# Designing a minibinder against a bacterial PilZ domain-containing protein

Target sequence: MKKEKNSERRKAPRVLVKVNVQLWEDYKLEKKAKGYIKDICLEGMCVVTNIRFSLGTDLIFCLNLPEDLKINIYGKIIWEREDEEVFLYGVNFTELDFREKPKLYRFILVTILMNEKK

Starting minibinder sequence: DEEKLEKIREMIKVLRELLEFIKKNVRKEGLNPKQYFRRISARFVDLVIAINNEIEKAEGADEEEIAKLKAELKKLIEEFLEFEKEYLEELKQ

Nothing was measured in a laboratory: every structure and outcome here is a computer prediction.

## A42L/A50M

Relative to the starting design, A42L/A50M was predicted to be neutral for binding. In the binder's helix 2, Ala42 had only grazed target Leu42 and Tyr105, whereas leucine packed against Lys101 and Tyr105. Met50 lay against target Pro13, as alanine had. Binder Phe80 and Glu84 also reached Tyr105, but the added contacts brought no net gain, and the starting design remained the current lead.

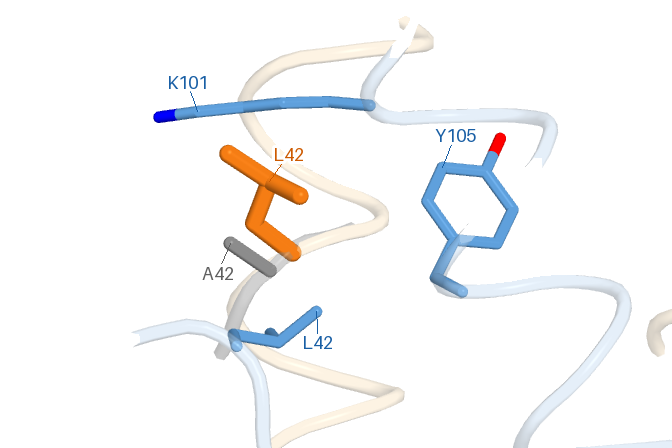
A42L beside target Leu42, Lys101 and Tyr105, with the old side chain in gray, the new one in orange and target residues in blue. Throughout, dashed lines are the polar contacts of just the one model drawn; only those that persist from model to model count as bonds in the text.

## I49N/K70Y

I49N/K70Y was computed to be highly unfavorable for binding, and the mutant could not be placed reliably on the target. Binder Ile49, in helix 2, had nestled among target Pro13, Arg14, Val15, Cys41 and Ile108, while Lys70 in helix 3 had no consistent partner. Putting a polar amide into that mostly nonpolar patch was the likelier cause.

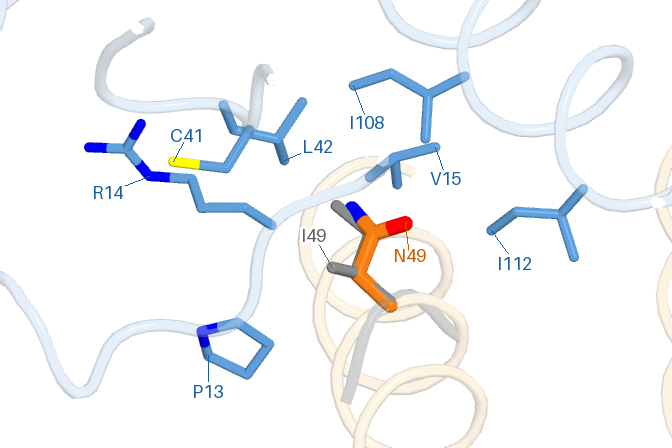
I49N overlaid on the earlier design's pose, near target Pro13, Val15, Cys41 and Ile108.

## E59R/K74Q

The predicted verdict on E59R/K74Q was detrimental. Binder position 59, in a loop, made no lasting target contact with either charge. In helix 3, Gln74 rested on target Leu113 as lysine had, and binder Lys70 picked up target Glu116. These contacts did not explain the decline.

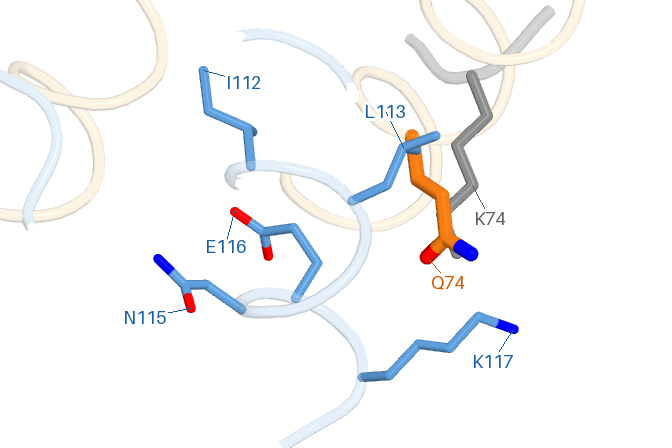
K74Q with target Leu113, Asn115, Glu116 and Lys117.

## N52A/K74N

With N52A/K74N in place, predicted binding was much weaker than for the current lead, and no dependable pose emerged. Binder Asn52 in helix 2 had leaned on target Ile112, and Lys74 on Leu113. Both replacements were shorter, so they may have left this hydrophobic end of the target helix poorly covered.

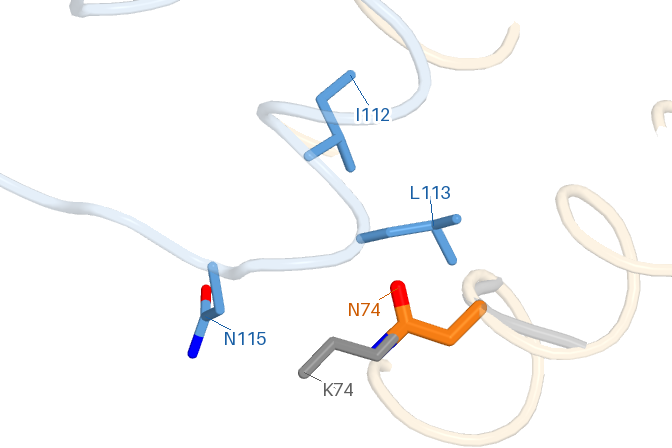
K74N superimposed on the earlier design's pose, beside target Ile112, Leu113 and Asn115.

## I49L/I77L/F80H

Relative to the current lead, I49L/I77L/F80H was predicted to be severely detrimental to binding, leaving the pose uncertain. Besides altering binder Ile49 at the target's Pro13–Val15 loop, it changed helix 3, where Ile77 had covered target Leu109, Ile112 and Leu113, and Phe80 had met Leu109. Leucine is as hydrophobic as isoleucine but branches differently, and histidine is more polar than phenylalanine. Either shape or polarity could have spoiled the fit.

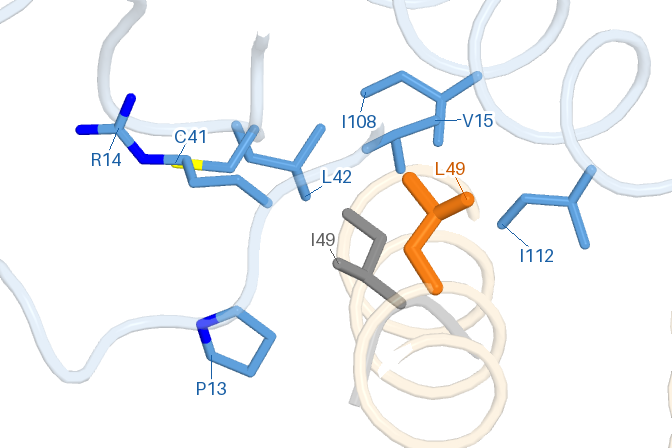
I49L laid onto the earlier design's pose, among target Pro13, Val15, Cys41 and Ile108.

## S41G/E78Y

S41G/E78Y was modelled as unfavorable for binding. Binder Ser41 in helix 2 had packed against target Tyr105. Glycine gave up that contact, although binder Phe37 now reached the ring. In helix 3, Tyr78 kept glutamate's contact with target Leu113. The missing serine side chain or the bulk of tyrosine might have been responsible.

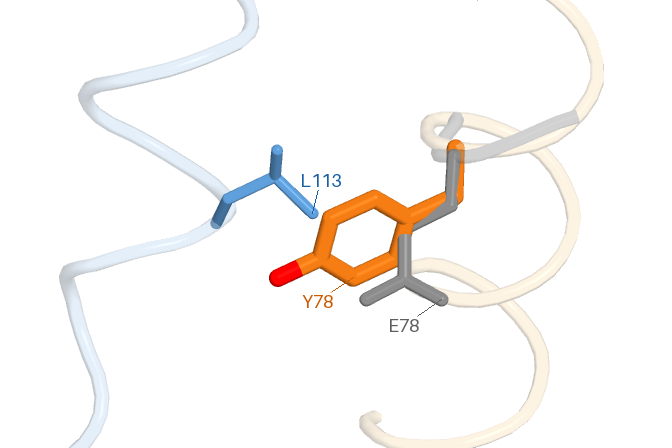
E78Y next to target Leu113.

## A42L/N53K

For A42L/N53K, the computed effect on binding was detrimental. The binder's new Leu42 packed against target Lys101, binder Glu84 hydrogen-bonded to target Tyr105, and binder Asp46 no longer sat close to the like-charged target Glu43. In helix 2, Lys53 stayed on target Pro13 but lost asparagine's hydrogen bond to the Arg14 backbone. Since A42L had been part of a neutral mutant, suspicion fell on the lysine, whose charge may suit this arginine-bearing loop poorly.

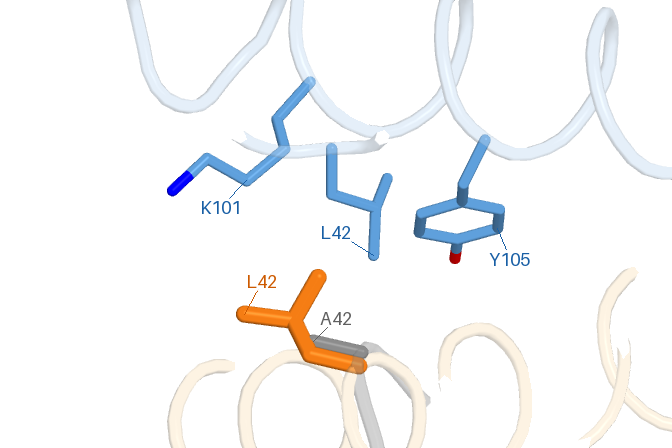
A42L with target Leu42, Lys101 and Tyr105.

## N53H/E78M

With N53H/E78M in place, binding was predicted to be stronger, and this mutant became the current lead. Binder His53 packed against target Pro13 without the hydrogen bond to Arg14, suggesting that the bond was dispensable. Met78 replaced glutamate against target Leu113. Binder Arg38 and Asp46 also gained contacts with target Phe98 and Leu42, respectively. A flat ring against proline and a flexible nonpolar chain against leucine are both sensible pairings, and either could have supplied the gain.

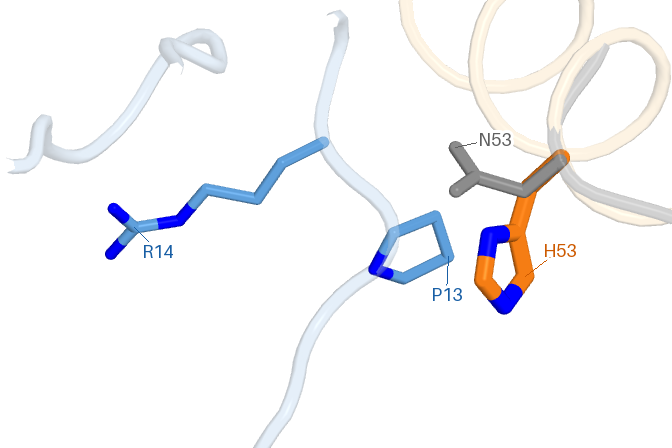
N53H beside target Pro13 and Arg14.

## A42F/I77M

Compared with the current lead, A42F/I77M was predicted to be detrimental to binding. Binder Ala42 had by now settled against target Tyr105, and phenylalanine extended to target Leu42 and Lys101 as well. Met77 kept isoleucine's partners, target Leu109, Ile112 and Leu113, while binder Phe80 and Glu84 reached Tyr105. The extra contacts did not pay, perhaps because the ring crowded the interface or methionine packed less snugly.

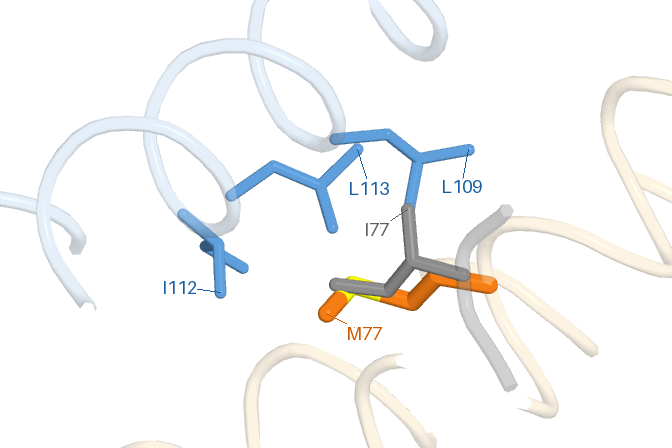
I77M against target Leu109, Ile112 and Leu113.

## A42G/A61L

A42G/A61L was computed to be favorable for binding, and both mutations were carried forward. Binder Gly42 only skimmed target Leu42 and Tyr105, and loop position 61 had no stable target contact before or after. Binder Phe37 gained target Pro102 and Ile49 gained target Leu42, while Arg38 left target Phe98. Removing the methyl group may have let helix 2 settle differently, consistent with larger residues at 42 bringing no benefit. An indirect effect of Leu61 was also possible.

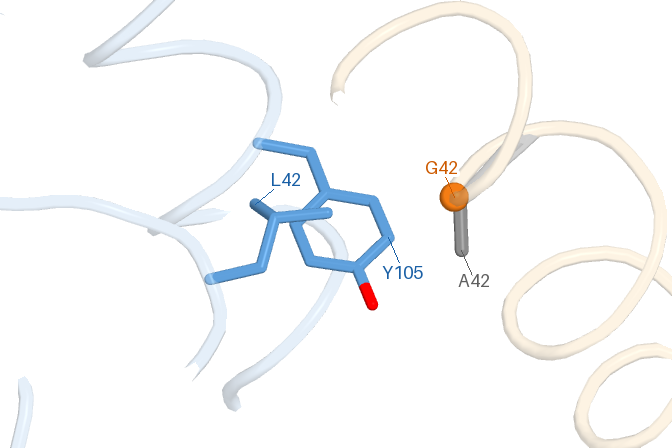
A42G near target Leu42 and Tyr105.

## D46N/I49F/N52V

The prediction for D46N/I49F/N52V was strongly detrimental, with no trustworthy pose. Binder Asp46 in helix 2 had touched target Leu42 near Glu43, so neutralizing it could have eased repulsion. However, phenylalanine was probably too large for the niche of binder Ile49, and valine changed the shape of the residue facing target Ile112.

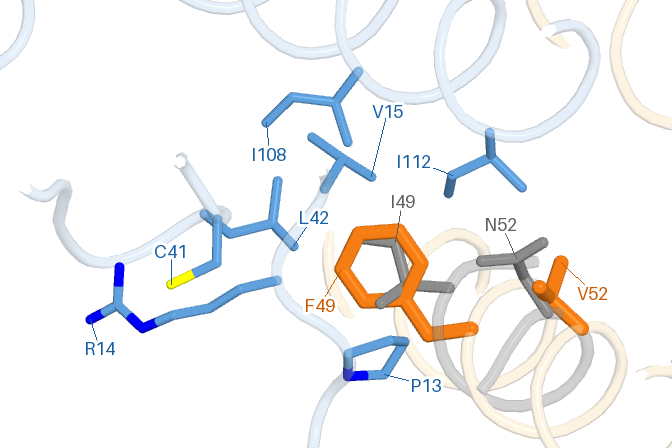
I49F and N52V with target Pro13, Val15, Cys41, Ile108 and Ile112.

## D1N/V45L

With D1N/V45L in place, predicted binding was far weaker than for the current lead, and the binder's placement was uncertain. Asp1, at the binder's N-terminus, had no regular target partner. Binder Val45 in helix 2 had sat among target Leu42, Tyr105 and Leu109, making it the likelier source of the loss. In tight packing, even one extra carbon can hold two surfaces apart.

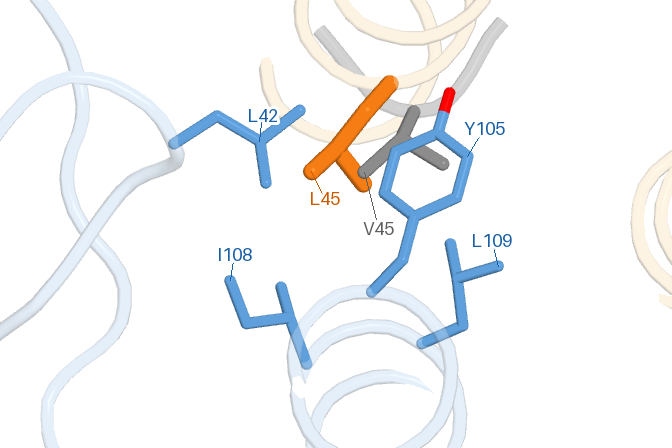
V45L among target Leu42, Tyr105, Ile108 and Leu109.

## D46F/E56Q/L81A

Against the current lead, D46F/E56Q/L81A was expected to be very detrimental to binding. Binder Phe46 removed the charge near target Glu43 but only brushed Pro13 and Leu42. Position 56 in helix 2 stayed marginal, near target Leu16. In helix 3, Ala81 lost leucine's contact with target Leu109. Binder Phe80 also left Leu109, and Ile49 left target Cys41. Thinner hydrophobic packing probably outweighed a new hydrogen bond from binder Lys74 to the target's Leu113 backbone.

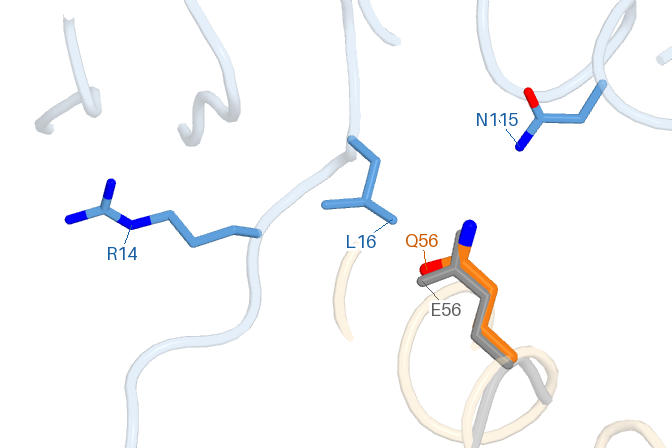
E56Q near target Arg14, Leu16 and Asn115.

## V45L/I49L

V45L/I49L was modelled as deeply unfavorable for binding and gave no reliable pose. Binder Val45 and Ile49, a helical turn apart, had shared target Leu42, with Val45 also meeting Tyr105 and Ile49 the Pro13–Val15 loop. Both are beta-branched, carrying bulk close to the backbone. Leucine preserved their hydrophobic character, so the loss pointed to shape.

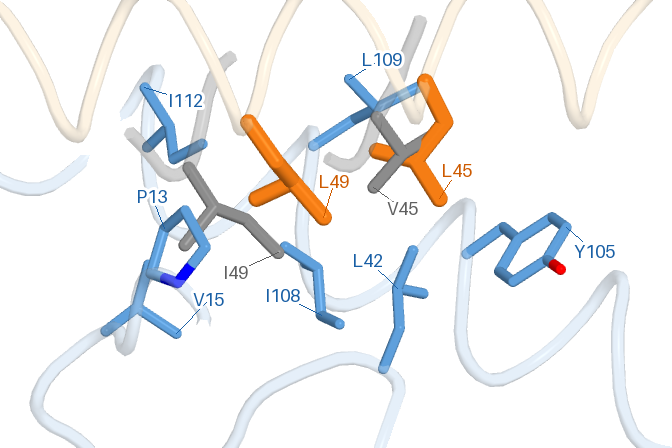
I49L and V45L with target Pro13, Val15, Leu42, Tyr105 and Leu109.

## D46E/I49F

The computed verdict on D46E/I49F was sharply detrimental, and the pose was unresolved. Glutamate at binder position 46 retained the negative charge that had lain near target Glu43, on a longer chain. Phe49 again asked the patch around target Val15, Cys41 and Ile108 to accept a broad, rigid ring. The earlier result with I49F made this the more plausible problem.

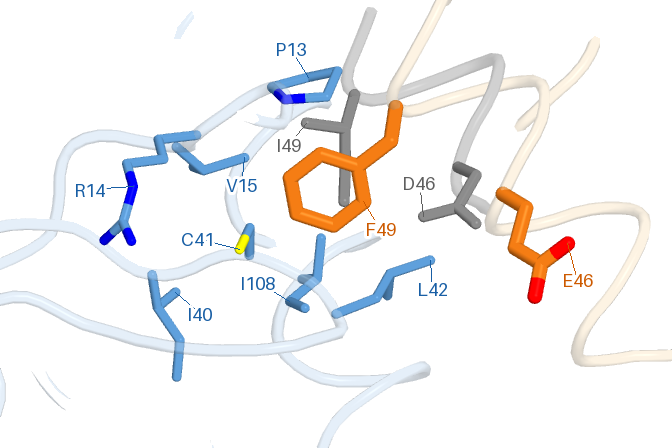
I49F and D46E with target Pro13, Val15, Cys41, Leu42 and Ile108.

## V48L/H53Q

With V48L/H53Q in place, binding was expected to be much weaker than for the current lead, and no convincing complex formed. In the binder's helix 2, Val48 had packed against target Leu109, and His53 against Pro13. Leucine may have overfilled the first site, or glutamine may have matched proline less well than the ring did.

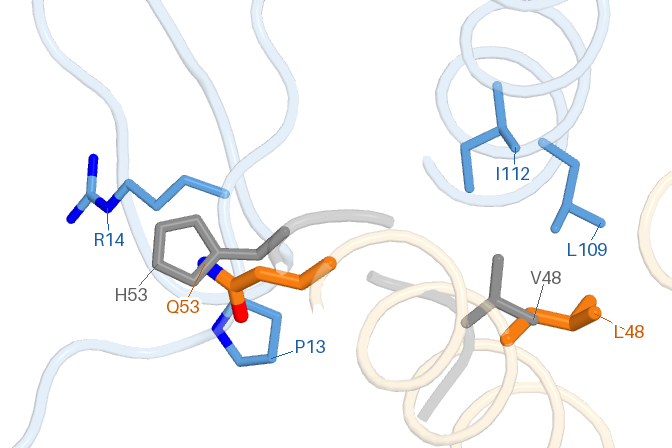
H53Q and V48L with target Pro13, Arg14, Leu109 and Ile112.

## F37W/I49K/I77M

Relative to the current lead, F37W/I49K/I77M was predicted to be highly detrimental to binding, with no credible pose. Tryptophan enlarged binder Phe37, which had rested on target Pro102 and Tyr105 from helix 2. Met77 repeated a change opposite target Leu109, Ile112 and Leu113 that had previously left the pose intact. Lys49 was the strongest suspect, since it would bring a positive charge into a largely nonpolar patch beside target Arg14.

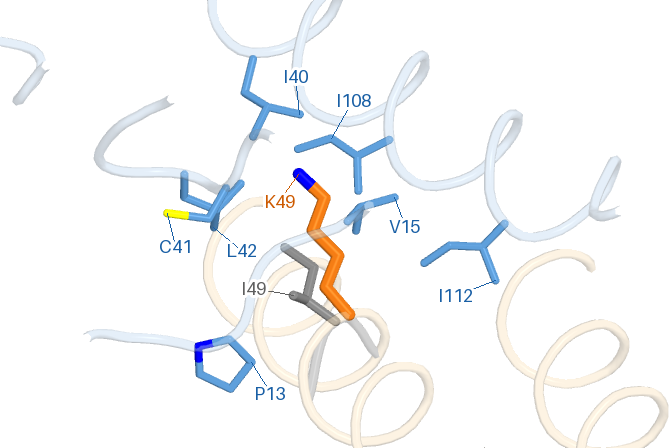
I49K overlaid on the earlier design's pose, near target Pro13, Val15, Cys41 and Ile108.

## P33A/R38Y/F80Y

P33A/R38Y/F80Y was predicted to be favorable for binding and became the current lead. In the binder's helix 2, Arg38 had scarcely reached target Lys101. Tyr38 packed against Phe98, Pro102 and Tyr105 and made a hydrogen bond involving the backbone with Tyr105. Binder position 33 stayed off the interface, and Tyr80 kept phenylalanine's contact with target Leu109.

Binder Gln35, Lys74 and Glu84 gained contacts with target Phe98, Asn115 and Arg106, respectively, while Phe37 lost target Pro102, Ile49 lost target Leu42 and Leu81 lost target Leu109. An aromatic ring meeting an aromatic and proline surface was an appealing explanation, but the mutations were not tested separately.

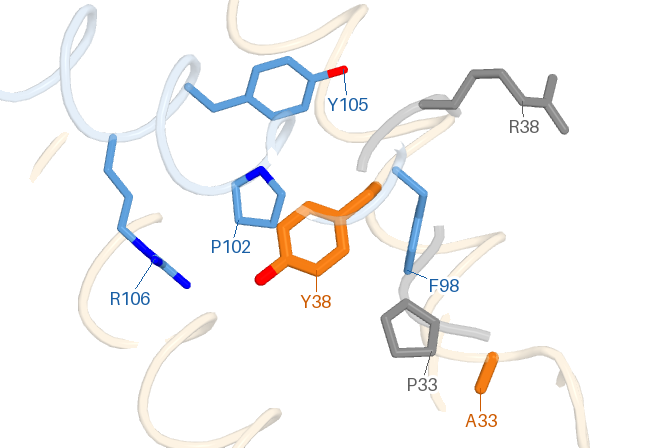
R38Y and P33A, with the old binder laid onto the new pose, near target Phe98, Pro102, Tyr105 and Arg106.

## Y38Q/E63S

The modelled effect of Y38Q/E63S on binding was detrimental. Binder Gln38 touched target Phe98 and Lys101 and hydrogen-bonded to the Phe98 backbone, but gave up Pro102 and Tyr105. In helix 3, Ser63 lost the packing and salt bridge that glutamate had made with target Lys117. Binder Glu84 also stopped packing against target Arg106. Losing either the ring or the charge pair could have caused the decline.

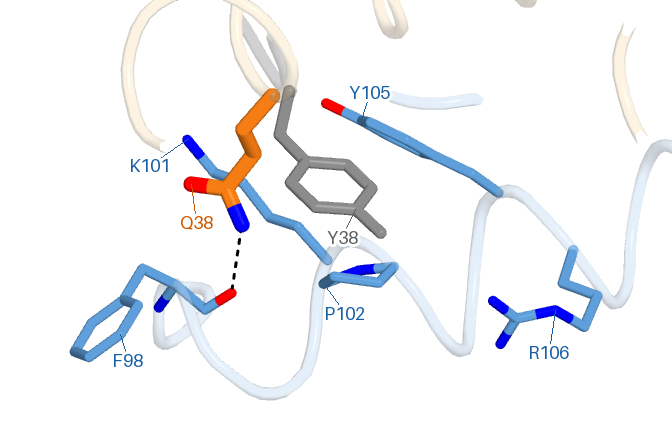
Y38Q with target Phe98, Lys101, Pro102, Tyr105 and Arg106.

## The final design

The best design carried P33A/R38Y/A42G/N53H/A61L/E78M/F80Y. Its predicted binding was far better than that of the starting design, and its interface was modelled with confidence.

Final sequence: DEEKLEKIREMIKVLRELLEFIKKNVRKEGLNAKQYFYRISGRFVDLVIAINHEIEKAEGLDEEEIAKLKAELKKLIMEYLEFEKEYLEELKQ

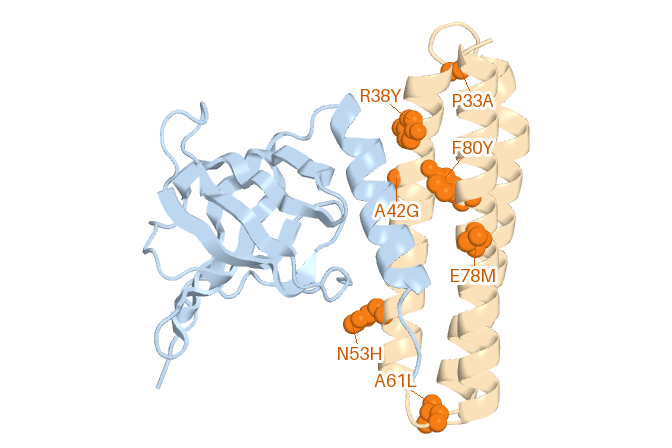
The whole final complex, with the target in pale blue, the binder in pale orange and side chains that differ from the start as orange spheres.

## What this target wants from a binder

The predictions favored a closely fitted hydrophobic center. On the binder's helix 2, that meant Val45 against target Leu42, Tyr105, Ile108 and Leu109, Val48 against Leu109, and Ile49 against the Pro13–Val15 loop, Cys41 and Ile108. On helix 3, it meant Ile77 across target Leu109, Ile112 and Leu113. Every mutant that changed one of these beta-branched residues fared worse, with the most consistent evidence at position 49.

Around that center, the favored binder had Tyr38 on target Phe98, Pro102 and Tyr105, His53 on Pro13, Met78 on Leu113 and Tyr80 on Leu109, with very little bulk at position 42. It kept Ser41 against target Tyr105, Asn52 against Ile112 and the long Lys74 against Leu113. At the rim, binder Glu63 and Glu84 formed salt bridges with target Lys117 and Arg106.

The predictions argued against polar, charged or aromatic residues at binder position 49, leucine in place of the central valines and isoleucines, and shorter side chains at 74 or 81. Removing the charge of binder Asp46 near target Glu43 did not rescue the mutants that included that change. Because mutations were always combined, these preferences remained inferences, but together they favored preserving the shape of the center and seeking gains at its edges.